Target, a peptidase from Snodgrassella: MSANDYSDDDISTICQQWLERAVIGLNLCPFARRPYQLHRLRFSISHARHTDAFLDLLENELRLLLQTPATEIETTLVIEPKLFADFEVFLDVVALAEQVLEDIDATGTIQIAPFHPNFQFADEPAEDITNYTNRSPYPILHLIRESSIDQAVAAFPDAGSIYERNKTLLRTMGTEGWSSLGIKYPLQKKH

Starting design, a 65-residue minibinder: MLLQYRYLPRFIEERYGHDPEARAEWRRAWATPEGRRRILAEFREWVRRSDLPPEDKEALLRDED

Computed backbone of the complex, before any changes:
Amino acid sequence: MSANDYSDDDISTICQQWLERAVIGLNLCPFARRPYQLHRLRFSISHARHTDAFLDLLENELRLLLQTPATEIETTLVIEPKLFADFEVFLDVVALAEQVLEDIDATGTIQIAPFHPNFQFADEPAEDITNYTNRSPYPILHLIRESSIDQAVAAFPDAGSIYERNKTLLRTMGTEGWSSLGIKYPLQKKH
Amino acid sequence: MLLQYRYLPRFIEERYGHDPEARAEWRRAWATPEGRRRILAEFREWVRRSDLPPEDKEALLRDED
Repeated sequence: MSANDYSDDDISTICQQWLERAVIGLNLCPFARRPYQLHRLRFSISHARHTDAFLDLLENELRLLLQTPATEIETTLVIEPKLFADFEVFLDVVALAEQVLEDIDATGTIQIAPFHPNFQFADEPAEDITNYTNRSPYPILHLIRESSIDQAVAAFPDAGSIYERNKTLLRTMGTEGWSSLGIKYPLQKKH
Repeated sequence: MLLQYRYLPRFIEERYGHDPEARAEWRRAWATPEGRRRILAEFREWVRRSDLPPEDKEALLRDED
């Protein structure tokens, strides 16, 4: 059975395991733990057939986040299980997503953080394990309130060193340690 | 949804989708106001030459893109 036959429940389960075992379990992202624990992290699974339908969904999710109290939806993961398996295509979509954010006048209020199975930071080799902070099972746009970022920075005095701490952790863990977390990557090529 | 997002992804794929270097080039340009204006000017020319529905062409070419 191909990765494209996964149900929404399967997709949610895979993403929840990634969040619990990597993002939260390794403390990689200060903006995910509290919303997840308080049941204020929204999953939005896209069924778009083309990029334009995905961008329409994204606009709707951005507006929903803007119109909803943080006590109900603090942050949103927009998950695209089918369209953007190619990382270069995903980067095009991220660039357009940033413009959608600007067009609805939400720049400075919401930040978009990209996640992808083959994520690579601009100045890093593809094989560098430090890319794994953003290697999700599926292409994801994380919609984060700037106010939530401000609160996290204020509440965690070492937040400014999180990138260096994450790099050290991942380098010590290695690819073998990452594999032991048992996170599924349905869109990655089989070898 | 803004009408330009219905067609802009198709334009980008046609114009810049042939290799990773071309994709990086348009994204780099898109990161600046001047580069965005240049890309959108190219998009409007693509719209003019296209067989898109006349009402969509009219709306996209009205300005403010």

The site is mostly helical. Target Leu55, Leu91, Ala95 and Leu96 offer nonpolar surface, alongside acidic Asp52, Asp56, Glu88 and Asp92 and polar His50, Thr51 and Gln99. All mutations are in the binder. The structures and binding effects are computed, and none has been tested experimentally.

## Trial 1

Should leucine 2 to glycine with glutamate 42 to leucine be considered a gain-of-binding variant? Leu2 rests against target Asp103, while Glu42 has no steady target contact.

Yes, it gains predicted binding and becomes the running best. Gly2 only grazes target Asp52, but binder Met1 gains a backbone hydrogen bond to target Asp56 and contact with Val100. Binder Tyr5 leaves target Val100 and Asp103 for Asp52. Glycine may let the chain end resettle, though neither mutation is tested alone.

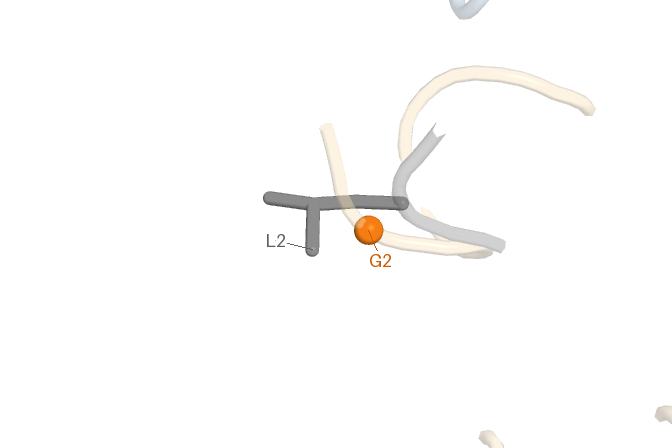
Leucine 2 to glycine, with the old binder overlaid on the new pose: old side chains are gray, new ones orange and target residues blue, though none is near enough to appear here. In every panel, a dashed line is a polar contact in that particular model; the description keeps to bonds found in a majority of the models.

## Trial 2

Do tyrosine 5 to arginine, arginine 37 to alanine and isoleucine 39 to phenylalanine make the binder stick better? Only Tyr5 steadily touches the target, at Asp52, Leu55 and Leu96.

No, they make predicted binding worse. Arg5 forms salt bridges with target Asp56 and Glu59 but loses Leu96, and binder Met1 loses its hydrogen bond and some packing. The new charge pairs may not repay those losses.

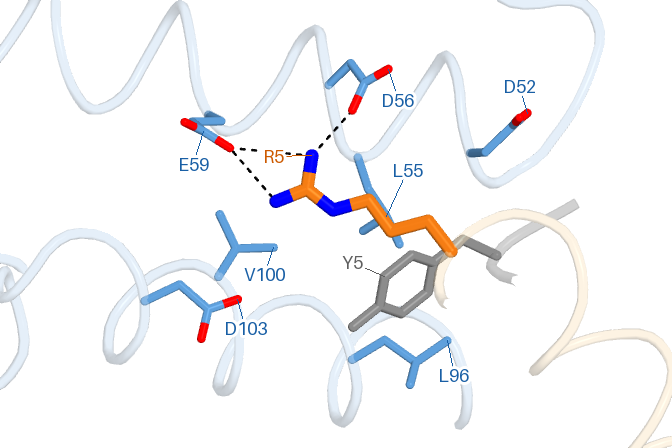
Tyrosine 5 to arginine, with target Asp52, Leu55, Asp56, Glu59 and Leu96.

## Trial 3

Do tyrosine 5 to phenylalanine, arginine 6 to asparagine and arginine 36 to leucine strengthen binding? Tyr5 lies against target Asp52, Leu55 and Leu96. Arg6 touches target His50 and pairs with Asp52, and Arg36 hydrogen-bonds to target Gln99.

No, predicted binding gets far weaker, and the binder cannot be placed reliably. Losing both arginines' polar contacts is a plausible cause.

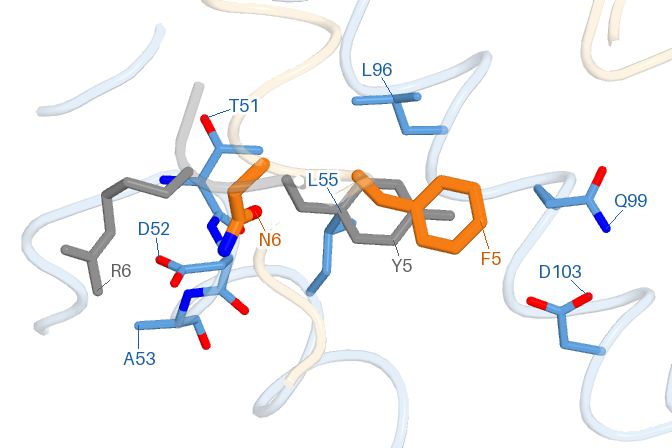
Tyrosine 5 to phenylalanine and arginine 6 to asparagine, overlaid on the earlier pose by target Asp52, Leu55 and Leu96.

## Trial 4

Do arginine 27 to proline, alanine 31 to glutamine and arginine 36 to lysine favor or disfavor binding? Arg27 forms salt bridges with target Glu88 and Asp92 and touches Leu91 and Ala95. Ala31 has no steady partner, and Arg36 meets target Gln99.

They strongly disfavor modeled binding, leaving no dependable pose. Proline cannot make those salt bridges and probably distorts the binder's second helix.

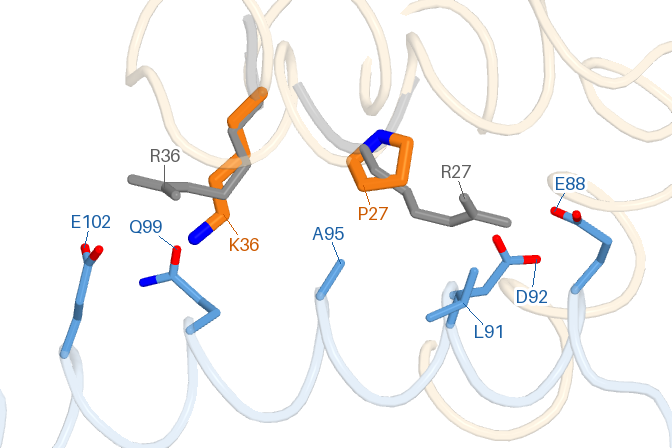
Arginine 27 to proline and arginine 36 to lysine, overlaid on the earlier pose by target Glu88, Asp92 and Gln99.

## Trial 5

Is tyrosine 5 to phenylalanine with arginine 27 to phenylalanine a gain-of-binding variant? Tyr5 touches target Asp52, Leu55 and Leu96, while Arg27 bridges target Glu88 and Asp92.

No, it loses much predicted binding, and the pose shifts. Phe5 keeps tyrosine's partners, and Phe27 still touches target Leu91 and Ala95. The missing salt bridges are therefore the likelier cause.

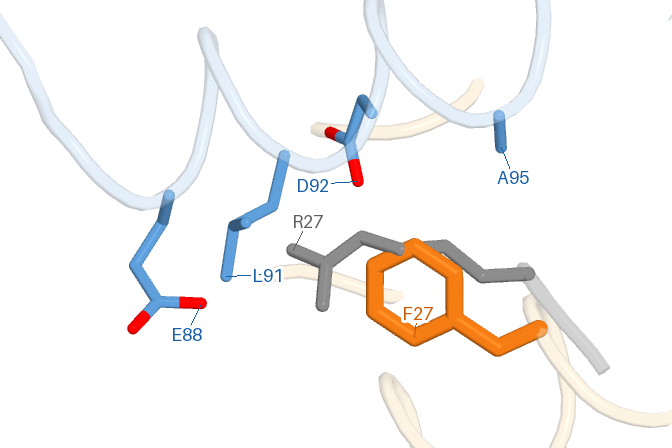
Arginine 27 to phenylalanine, with target Glu88, Leu91, Asp92 and Ala95.

## Trial 6

Do methionine 1 to leucine, tyrosine 5 to glutamate and tryptophan 26 to phenylalanine improve the binder's grip? Met1 and Tyr5 both touch target Asp52 and Leu55. Trp26 hydrogen-bonds to target Asp92 and leans on Leu96.

No, they make predicted binding far worse, with no trustworthy placement. Glu5 may be repelled by the nearby target aspartates, and Phe26 lacks tryptophan's hydrogen-bond donor.

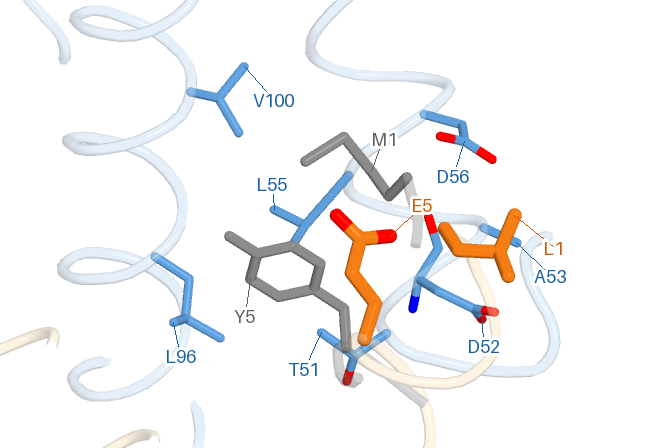
Methionine 1 to leucine and tyrosine 5 to glutamate, overlaid on the earlier pose by target Asp52, Leu55 and Asp56.

## Trial 7

Do methionine 1 to glycine and tryptophan 30 to tyrosine strengthen binding? Met1 touches target Asp52, Leu55, Asp56 and Val100. Trp30, in the second helix, covers target Ala95 and Leu96.

Yes, they strengthen predicted binding, and both join the running best. Gly1 makes no steady contact, while Tyr30 keeps both partners and adds target Gln99. The smaller ring may fit better, though its effect is not isolated.

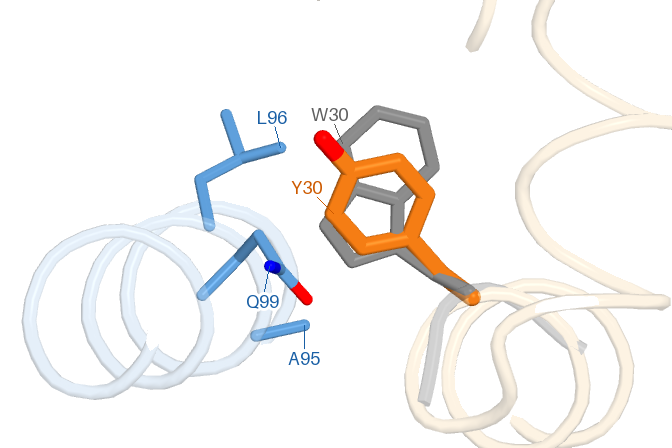
Tryptophan 30 to tyrosine, with target Ala95, Leu96 and Gln99.

## Trial 8

Do leucine 8 to methionine and arginine 23 to asparagine favor or disfavor binding? Leu8 brushes target Leu96, and Arg23 forms a salt bridge with target Asp92.

They heavily disfavor computed binding, and the pose becomes uncertain. Short, neutral asparagine probably cannot replace the charge pair.

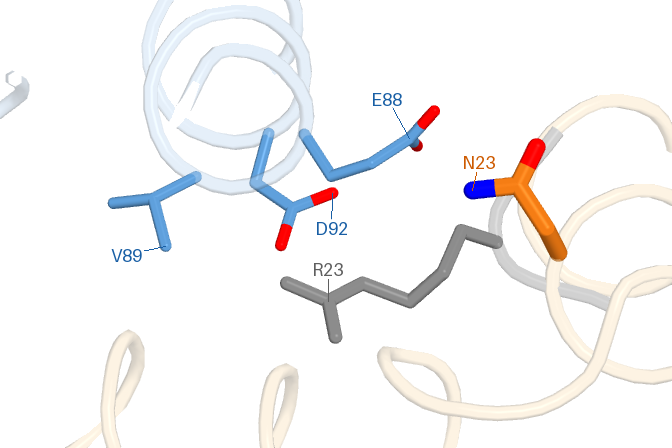
Arginine 23 to asparagine, overlaid on the earlier pose by target Glu88, Val89 and Asp92.

## Trial 9

Should glycine 2 to isoleucine, leucine 8 to glutamate and arginine 27 to isoleucine count as a gain? Gly2 and Leu8 skim target Asp52 and Leu96 respectively, while Arg27 pairs with target Glu88 and Asp92.

No, predicted binding falls sharply, and no reliable pose emerges. Removing a positive charge while adding a negative one likely suits this acidic site poorly.

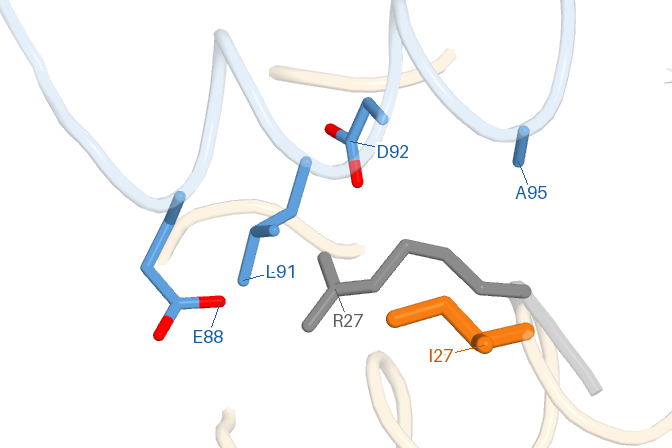
Arginine 27 to isoleucine, overlaid on the earlier pose by target Glu88, Leu91 and Asp92.

## Trial 10

Do arginine 6 to glycine, isoleucine 12 to lysine and proline 20 to phenylalanine make the binder stick better? Arg6 pairs with target Asp52, while Ile12 and Pro20 graze target Asp92 and Glu88 respectively.

No, modeled binding is much worse, with no clear placement. Glycine gives up the salt bridge and may loosen the binder's first helix.

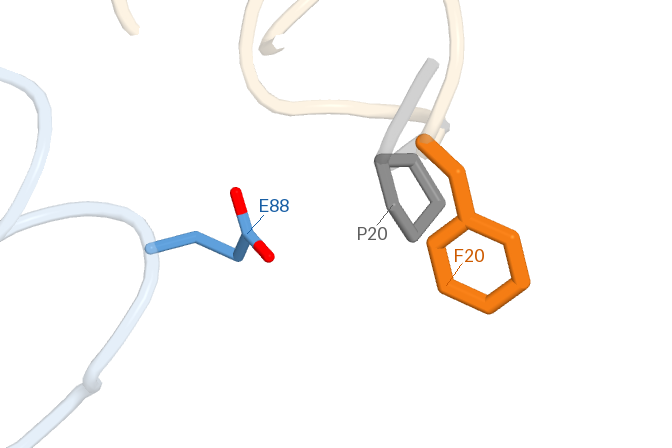
Proline 20 to phenylalanine, overlaid on the earlier pose by target Glu88.

## Trial 11

Do arginine 23 to glutamine and arginine 27 to alanine strengthen binding? Both arginines pair with target Asp92, and Arg27 also with Glu88.

No, binding is predicted to be far weaker, and the pose is unresolved. The two target acids apparently need positive partners on the second helix.

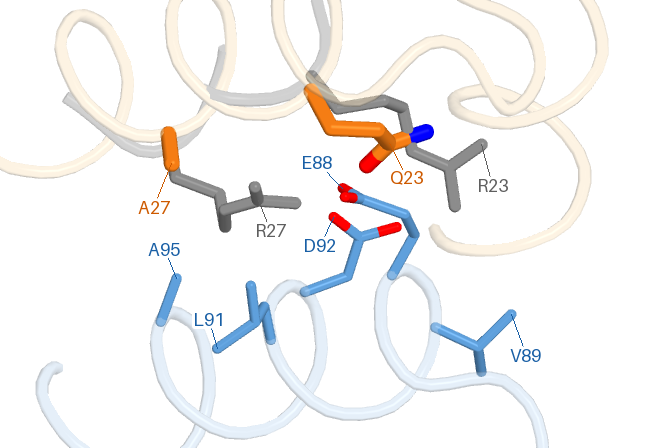
Arginine 23 to glutamine and arginine 27 to alanine, overlaid on the earlier pose by target Glu88 and Asp92.

## Trial 12

Do isoleucine 12 to valine, proline 20 to alanine and arginine 23 to serine favor or disfavor binding? Ile12 and Pro20 touch the target lightly, whereas Arg23 pairs with its Asp92.

They strongly disfavor predicted binding, with no convincing pose. As in trials 8 and 11, the lost Arg23 salt bridge is a suspect, though other mutations always accompany it.

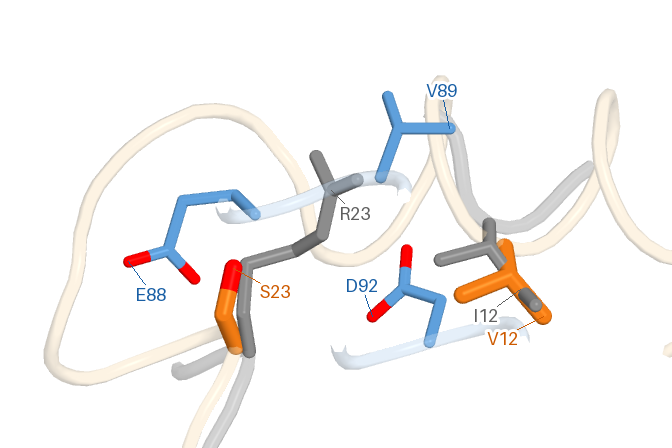
Arginine 23 to serine and isoleucine 12 to valine, overlaid on the earlier pose by target Glu88, Val89 and Asp92.

## Trial 13

Is glycine 2 to alanine with arginine 6 to glutamate a gain-of-binding variant? Gly2 skims target Asp52, Arg6's salt-bridge partner.

No, the predicted loss is large, and the binder's position is uncertain. Reversing the charge probably turns attraction to target Asp52 into repulsion.

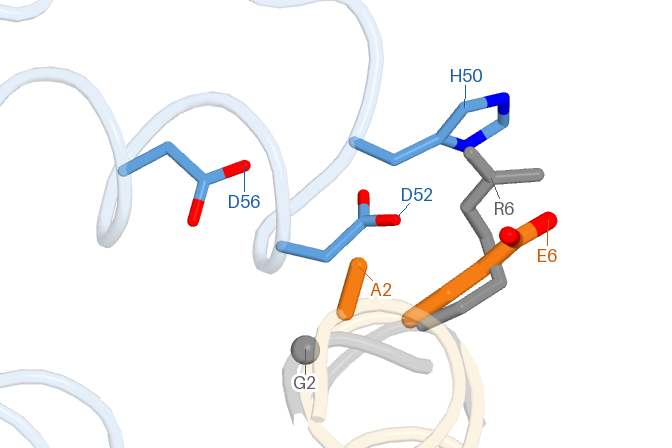
Arginine 6 to glutamate and glycine 2 to alanine, overlaid on the earlier pose by target His50, Asp52 and Asp56.

## Trial 14

Do tyrosine 5 to phenylalanine, proline 20 to glutamate and tyrosine 30 to aspartate help the binder stick? Tyr5 touches target Asp52, Leu55 and Leu96, Pro20 grazes target Glu88, and Tyr30 covers target Ala95, Leu96 and Gln99.

No, they make computed binding far worse, leaving no dependable pose. Glu20 may repel target Glu88, and Asp30 likely matches the nonpolar patch poorly.

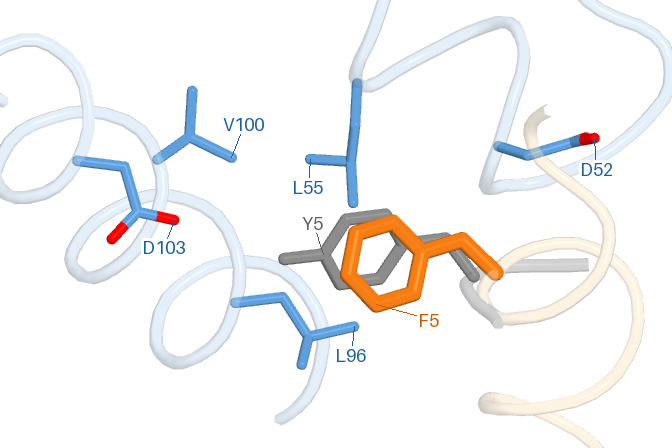
Tyrosine 5 to phenylalanine, overlaid on the earlier pose by target Asp52, Leu55 and Leu96.

## Trial 15

Do glutamine 4 to methionine, proline 20 to histidine and arginine 37 to alanine strengthen binding? Pro20 brushes target Glu88, and the other two lack steady target contacts.

Yes, they strengthen predicted binding, and all three are kept. His20 rests against target Glu88 and hydrogen-bonds to it, although binder Tyr30 loses target Ala95. The new bond may explain the gain, but Met4 and Ala37, still without steady contacts, could help indirectly.

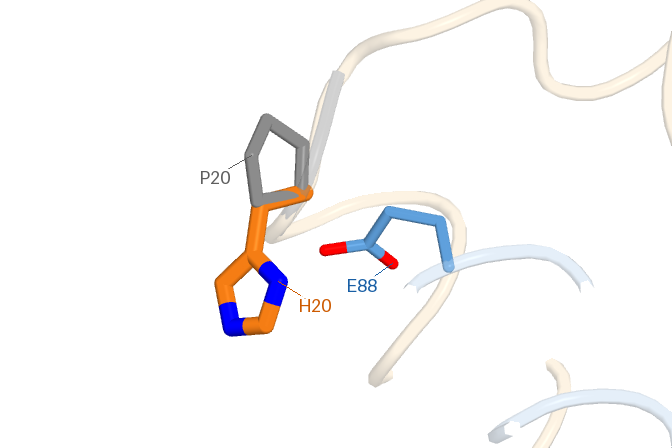
Proline 20 to histidine, with target Glu88.

## What this target wants

The overall best design combines trials 1, 7 and 15: GGLMYRYLPRFIEERYGHDHEARAEWRRAYATPEGRARILALFREWVRRSDLPPEDKEALLRDED

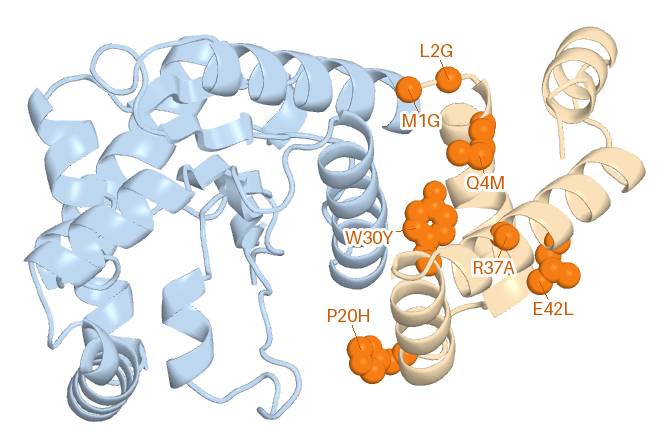
The final complex, with the target pale blue, the binder pale orange and side chains changed from the start as orange spheres.

This design is predicted to bind far better than the start, with a confidently modeled interface. Because mutations come in groups, lessons about single positions remain inferences.

The predictions favor arginines at binder position 6 for target Asp52, at 23 for Asp92, and at 27 for Glu88 and Asp92. They favor aromatic binder residues Tyr5, Trp26 and Tyr30 around target Leu96, and hydrogen-bonding side chains at the edges: His20 for target Glu88 and Arg36 for target Gln99. Glycine is accommodated at binder positions 1 and 2.

They disfavor variants that replace Arg6, Arg23 or Arg27, put proline within the second helix at 27, or add acidic side chains facing this already acidic site.